Researcher: The target is an OmpR/PhoB-type domain-containing protein from Alphaproteobacteria.

Target sequence: MLQRTAFFLLGVLLERPTRVYSREQLLDRVWGHDSYVEERTVDVHIRRLRKELNGNDSQNLIRTVRGGGYSLDENT

Starting nanobody, numbered sequentially: QVQLQESGGGLVQAGGSLRLSCAVSGISSSIGNAYWYRQAPGKQRELVAIILSGGKTLYADSAKGRFTISRDNTKNTVYLQMDNLKPEDTAVYYCNARISGRHYWGQGTQVTVSS

In silico complex, binder last:
């Protein structure tokens, strides 16, 4: 189901554009507080989401932030 | 100066249809990606539909097959056609548009679906 995956993840990021969400915060929001899903699973879904959102892979709607987080941010 | 104005909400019986509009004003550039969200009482706001600047659309499972996001770039307006409405679709619907790299929200329009 898309809601436990890339679509839900995008919905979280869009609630507060430019806010940096840690992988732990994204796990909690998308899979729940009691999830045993590894944090790197977030990275897998971010990669999938980038592919779905970009018609030519050149769009960078989702920014990877140093220290292991993600943000919906402006392109430079 | 940039403003998003939703309209088209209201009361409708289950099985009915509504078309929501999100008119964007105060811009000197085109609308990029656009999104529809909804928030039901006591629930978190959830993403319903996306239309990318290139025209690709994506939908939440709850909306797929019943809702259609579209836009008219000549009017700077984003639409959400909602068919076969159910009581669980009752919510305030918000549009969001990415314009010049920034995201803007509208104030929301109420949709109420009676059984």
């Amino acid at each position: 189901m898309l809601q436990r995956t890339a679509f839900f993840l995008l919905g979280v990021l869009l609630e507060r554009p430019t806010r940096v969400y840690s992988r732990e915060q994204l796990l909690d929001r998308v899979w729940g507080h009691d999830s045993y899903v590894e944090e790197r699973t977030v990275d897998v879904h971010i990669r999938r989401l980038r592919k779905e959102l970009n018609g030519n892979d050149s769009q960078n709607l989702i920014r990877t932030v140093r220290g292991g987080g993600y943000s919906l941010d402006e392109n430079t | 100066q940039v403003q998003l104005q939703e309209s088209g909400g209201g009361l409708v019986q289950a099985g009915g249809s509504l078309r929501l509009s999100c008119a964007v004003s105060g811009i000197s550039s085109s609308i990029g990606n656009a999104y529809w969200y909804r928030q039901a009482p006591g629930k978190q706001r959830e993403l319903v539909a996306i239309i990318l600047s290139g025209g690709k659309t994506l939908y939440a499972d709850s909306a797929k097959g019943r809702f259609t996001i579209s836009r008219d770039n000549t009017k700077n307006t984003v639409y959400l056609q909602m068919d076969n409405l159910k009581p669980e679709d009752t919510a305030v619907y918000y549009c969001n548009a990415r314009i010049s790299g920034r995201h803007y929200w509208g104030q929301g329009t109420q949709v109420t679906v009676s059984s």

Modeller: All structures and outcomes here are computed predictions, and none has been confirmed by experiment.

Researcher: What does p.Leu52Ser do in the nanobody's CDR2?

Modeller: Predicted binding is reduced. Leu52 rests against target Leu53, a hydrophobic contact that serine may be too short to keep, though the mutant's placement is uncertain.

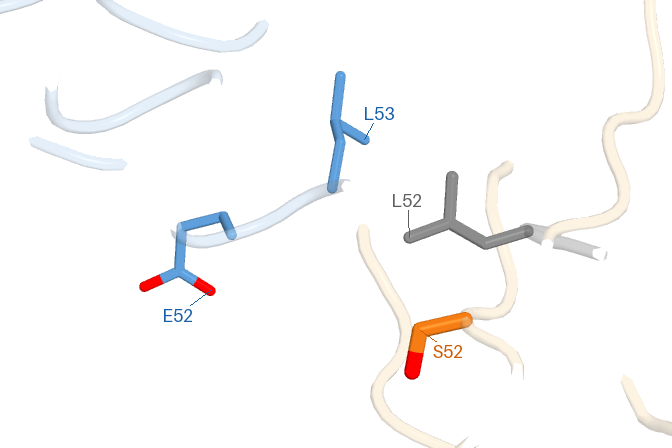
p.Leu52Ser near target Glu52 and Leu53, with the old side chain gray, the new one orange and target residues blue. Throughout, dashed lines are the polar contacts of just the one model drawn; the description keeps to bonds found in a majority of the models.

Researcher: And p.Ile50Leu, in the same loop?

Modeller: It is predicted to bind better and becomes the current lead. Ile50 sits against target Phe7 and Leu10, while leucine only grazes them, so the contacts don't explain the gain.

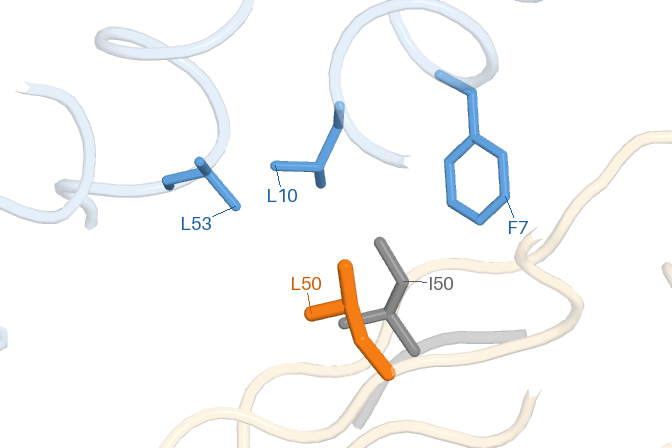
p.Ile50Leu with target Phe7, Leu10 and Leu53.

Researcher: What about p.His103Asn in CDR3?

Modeller: This is expected to be a weaker binder. His103 touches target Pro17 and hydrogen-bonds to Asp73. Asparagine lacks the ring, which may matter, but no reliable arrangement emerges.

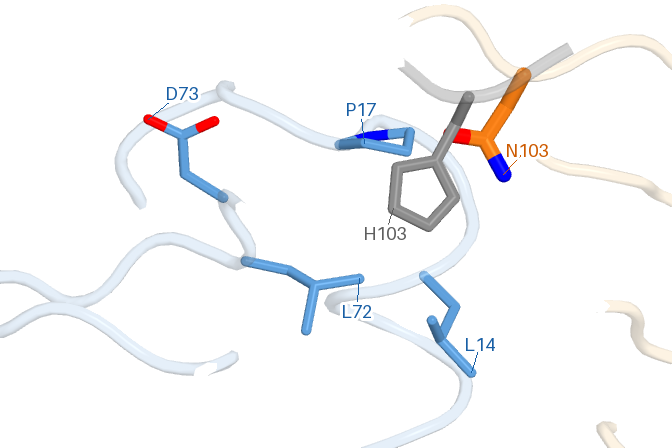
p.His103Asn with target Leu14, Pro17, Leu72 and Asp73.

Researcher: How does p.Asn96Leu, also in CDR3, fare?

Modeller: Predicted binding is improved, and it joins Leu50 in the current lead. Asn96 has no consistent partner, whereas leucine meets target Leu14, probably helping to bury that hydrophobic side chain. Binder His103 gains a backbone hydrogen bond to target Asp73, while binder Lys56 loses its bond to the target's Glu52 backbone.

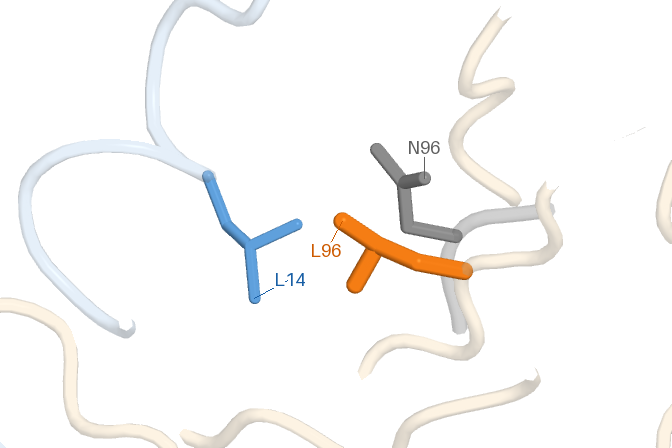
p.Asn96Leu with target Leu14.

Researcher: What happens with p.Leu58Trp in CDR2?

Modeller: It is much less likely to bind, by the model. Leu58 lies against target Glu52. Tryptophan may be too bulky here, although the complex is too uncertain to show that.

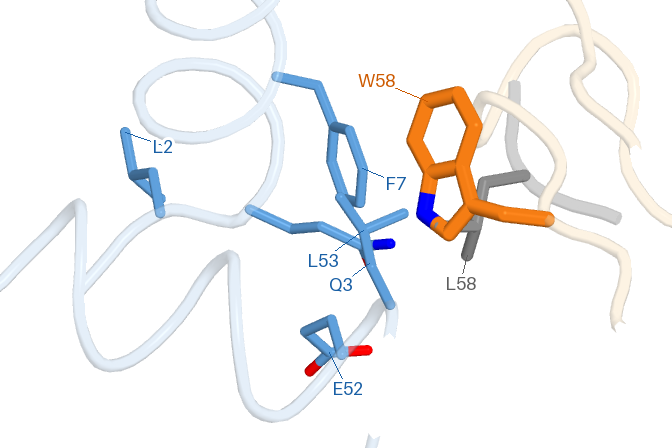
p.Leu58Trp with target Leu2, Gln3, Phe7, Glu52 and Leu53.

Researcher: And p.His103Lys?

Modeller: Predicted binding is greatly reduced. His103 now nestles among target Leu14, Pro17, Leu72 and Asp73, hydrogen-bonding to Asp73 through both backbone and side chain. The lysine mutant cannot be placed reliably; a flexible, charged chain presumably replaces the compact ring poorly.

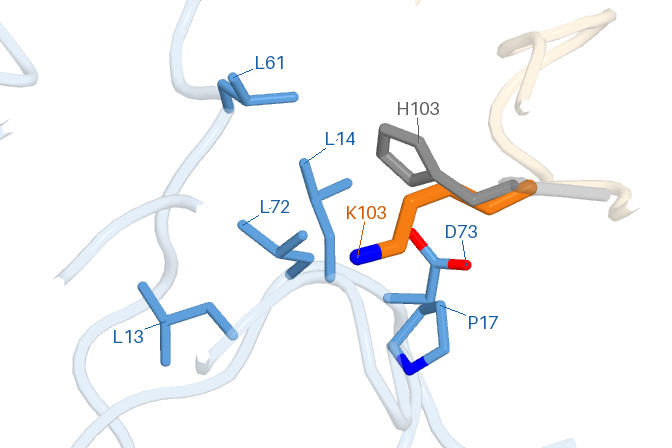
p.His103Lys, laid onto the earlier pose, with target Leu14, Pro17, Leu72 and Asp73.

Researcher: What does p.Lys56Arg do in CDR2?

Modeller: It is predicted to bind worse. Arginine keeps lysine's salt bridge to target Glu52, adds a hydrogen bond to that residue's backbone and touches target Asn56. However, binder Arg98 leaves target Leu61, and binder His103 no longer presses against target Asp73. Those CDR3 losses may outweigh the local gains.

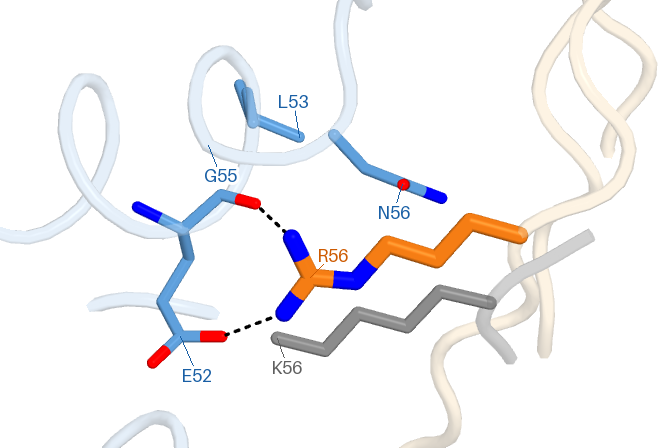
p.Lys56Arg with target Glu52, Leu53, Gly55 and Asn56.

Researcher: What about p.Leu52Phe + p.Arg102Asn, spanning CDR2 and CDR3?

Modeller: The pair is expected to be a much weaker binder. Phenylalanine keeps leucine's contact with target Leu53, but asparagine drops Arg102's hydrogen bond to target Thr76. The nanobody shifts, pulling its Tyr37, Leu47 and Leu96 off target Leu14. Neither substitution can be blamed individually.

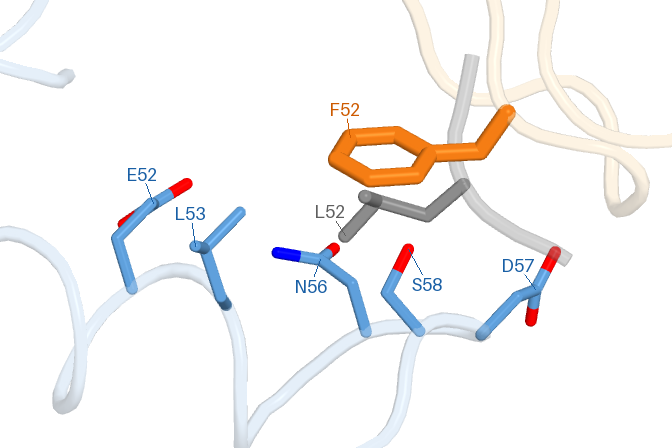
p.Leu52Phe with target Glu52, Leu53, Asn56, Asp57 and Ser58.

Researcher: How about p.Tyr35Arg in CDR1?

Modeller: Predicted binding is sharply reduced. Like tyrosine, arginine touches target Leu14, and it adds a hydrogen bond to its backbone. Yet the binder moves: its Leu47 leaves target Leu14, its Leu52 leaves target Leu53, and its Asp61 loses a salt bridge to target Arg4. A charge probably suits this hydrophobic patch poorly.

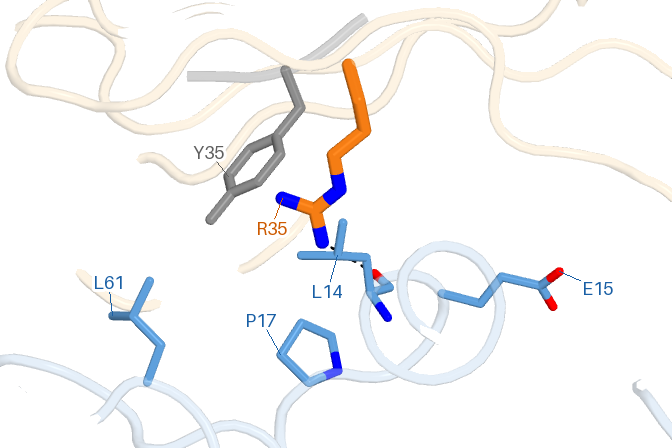
p.Tyr35Arg with target Leu14, Glu15, Pro17 and Leu61.

Researcher: And p.His103Asn, now with Leu96 in place?

Modeller: It is predicted to bind far worse. Asparagine retains target Pro17 and hydrogen-bonds to the Leu14 backbone, but gives up Leu72 and both bonds to Asp73, and the nanobody settles differently. Histidine seems to combine shape and hydrogen bonding in a way neither replacement matches.

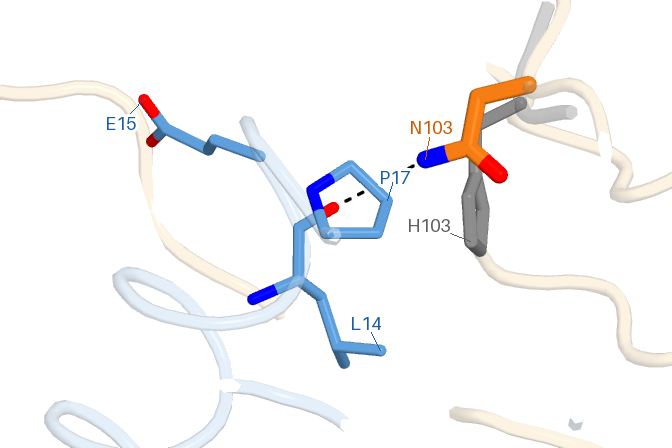
p.His103Asn, the old binder laid onto the new pose, with target Leu14, Glu15 and Pro17.

Researcher: What does p.Tyr35Phe give?

Modeller: A weaker binder is expected. The ring still meets target Leu14, and binder Arg98 gains hydrogen bonds to the target backbone at Glu74 and Asn75. But binder Leu52, Arg98 and His103 lose contact with target Leu53, Leu61 and Leu14, respectively. Why removing the hydroxyl does this is unclear.

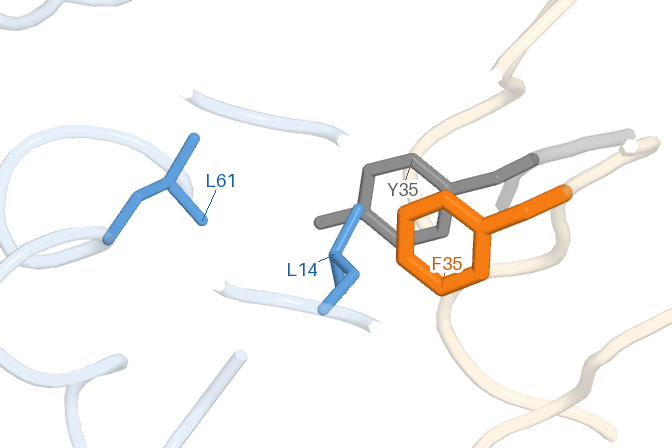
p.Tyr35Phe with target Leu14 and Leu61.

Researcher: And p.Tyr59Glu in CDR2?

Modeller: It is less likely to bind, by the model. Both side chains only brush target Phe7, so the effect may be indirect: binder His103 loses target Leu14, Leu72 and its backbone bond to Asp73.

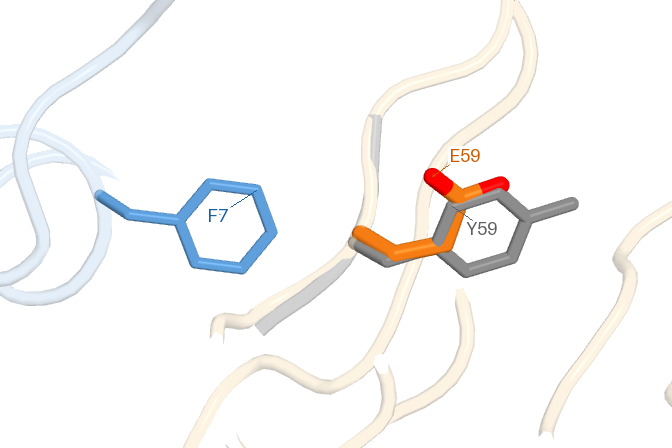
p.Tyr59Glu with target Phe7.

Researcher: What about p.Leu52Glu + p.Leu58Gln?

Modeller: Predicted binding is greatly improved, and both enter the current lead. The binder's new Glu52 still lies against target Leu53 and adds hydrogen bonds to target Ser58 and the Gly55 backbone. Gln58 trades leucine's contact with target Glu52 for Leu2 and Phe7, hydrogen-bonding to the Leu2 backbone. Binder Lys56 exchanges its salt bridge to target Glu52 for a bond to that residue's backbone. Both new side chains appear to combine packing with polar anchoring, though this mutant cannot divide the credit.

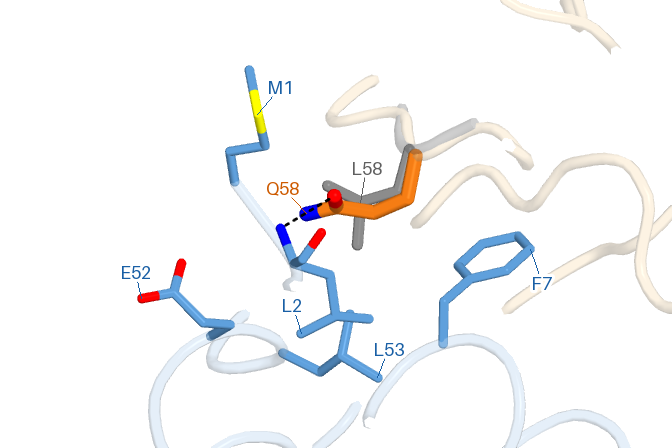
p.Leu58Gln with target Met1, Leu2, Phe7, Glu52 and Leu53.

Researcher: What does p.Gln58Leu do, with the binder's Glu52 kept?

Modeller: It is predicted to bind worse. Leucine touches target Phe7, Glu52 and Leu53, but cannot hydrogen-bond to Leu2. Binder Arg98 and Trp105 also lose their bonds to the target backbone at Asn60 and Leu14. So glutamine itself contributes, plausibly through its amide.

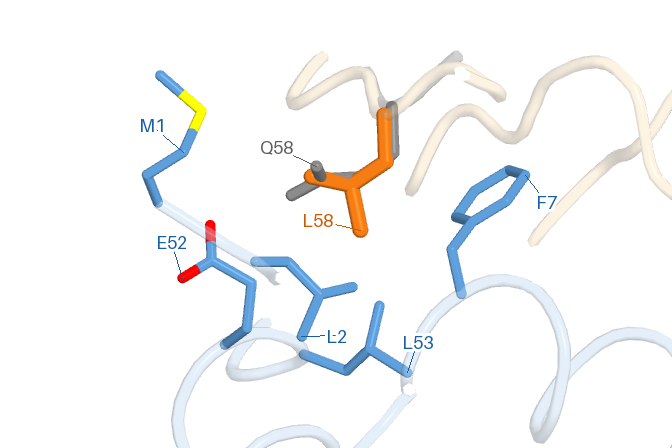
p.Gln58Leu with target Met1, Leu2, Phe7, Glu52 and Leu53.

Researcher: How does p.Ile31Asp + p.Tyr35Val fare in CDR1?

Modeller: It is far less likely to bind, by the model. Ile31 skims target Asp57, while aspartate finds no regular partner. Valine gives up tyrosine's contact with target Leu14 and scarcely reaches Leu10. The nanobody repositions, and its Tyr37 comes off target Gly11. Losing the ring or bringing two acids close could be responsible.

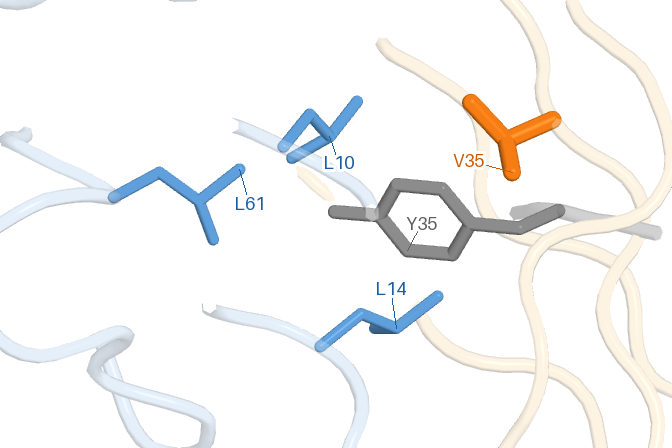
p.Tyr35Val with target Leu10, Leu14 and Leu61.

Researcher: And p.Gln58Met + p.Arg102Leu?

Modeller: Predicted binding is reduced. Methionine, like leucine, touches target Phe7, Glu52 and Leu53 without the bond to Leu2. Leu102 meets target Glu74, where arginine lightly touches Asp73 and Thr76. The result fits a preference for glutamine at 58, but either substitution could contribute.

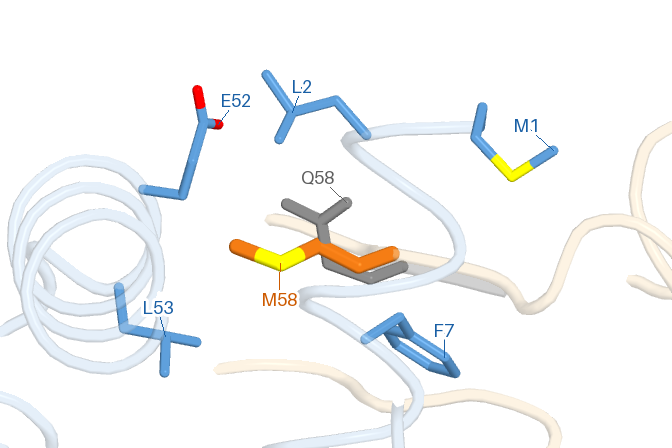
p.Gln58Met with target Met1, Leu2, Phe7, Glu52 and Leu53.

Researcher: What about p.Arg98Tyr in CDR3?

Modeller: This is expected to be a far weaker binder. Arg98 hydrogen-bonds to the target backbone at Asp57 and Asn60 and lies along Leu61; tyrosine only contacts Gln59. Binder Asn33 and Tyr37 also lose their bonds to target Ser58 and Gly11. Arginine's reach and multiple hydrogen-bond donors probably suit this loop.

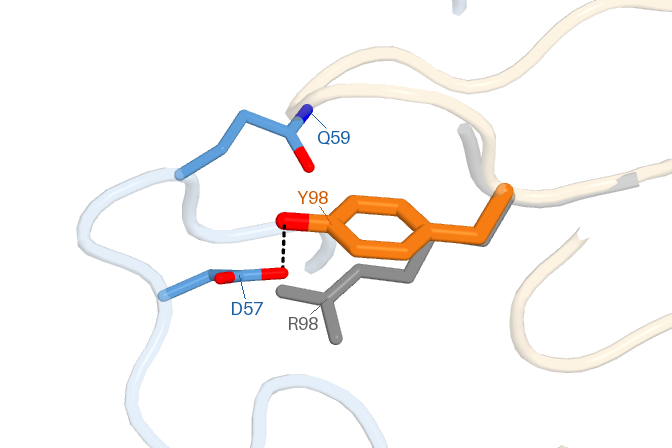
p.Arg98Tyr, the old binder laid onto the new pose, with target Asp57 and Gln59.

Researcher: Which design comes out best?

Modeller: The one carrying p.Ile50Leu + p.Leu52Glu + p.Leu58Gln + p.Asn96Leu. It is predicted to bind far better than the start, with a confidently modelled interface.

Final sequence: QVQLQESGGGLVQAGGSLRLSCAVSGISSSIGNAYWYRQAPGKQRELVALIESGGKTQYADSAKGRFTISRDNTKNTVYLQMDNLKPEDTAVYYCLARISGRHYWGQGTQVTVSS

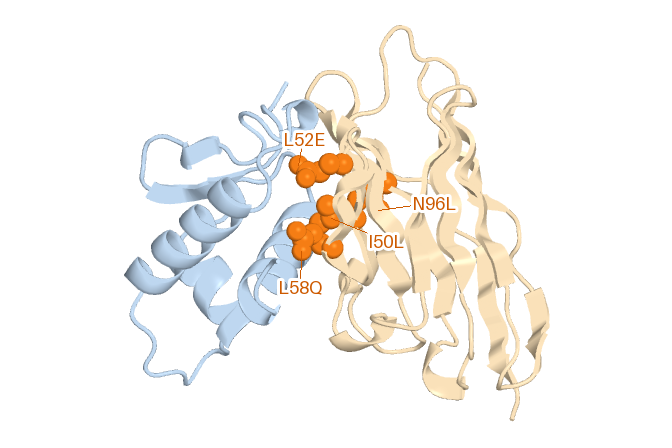
The final complex, with the target pale blue, the binder pale orange and side chains that differ from the start as orange spheres.

Researcher: What does this target want from a binder?

Modeller: The predictions favor aromatic and hydrophobic cover for the target helix bearing Phe7, Leu10, Gly11 and Leu14, supplied by binder Tyr35, Tyr37, Leu47 and Leu96. Leucine is also preferred to isoleucine at binder position 50, ending up beside target Leu53.

Around that patch, they favor side chains that both pack and hydrogen-bond: binder Glu52 at target Leu53, Gly55 and Ser58, binder Gln58 at target Leu2, binder Arg98 along the target's Asp57 to Leu61 stretch, and binder His103 between target Pro17 and Asp73.

They disfavor replacing binder Tyr35, Arg98 or His103, putting serine at 52, arginine at 56 or glutamate at 59, and using a bulky or nonpolar residue at 58. A new local hydrogen bond does not ensure better predicted binding when contacts elsewhere slip, particularly around target Leu14.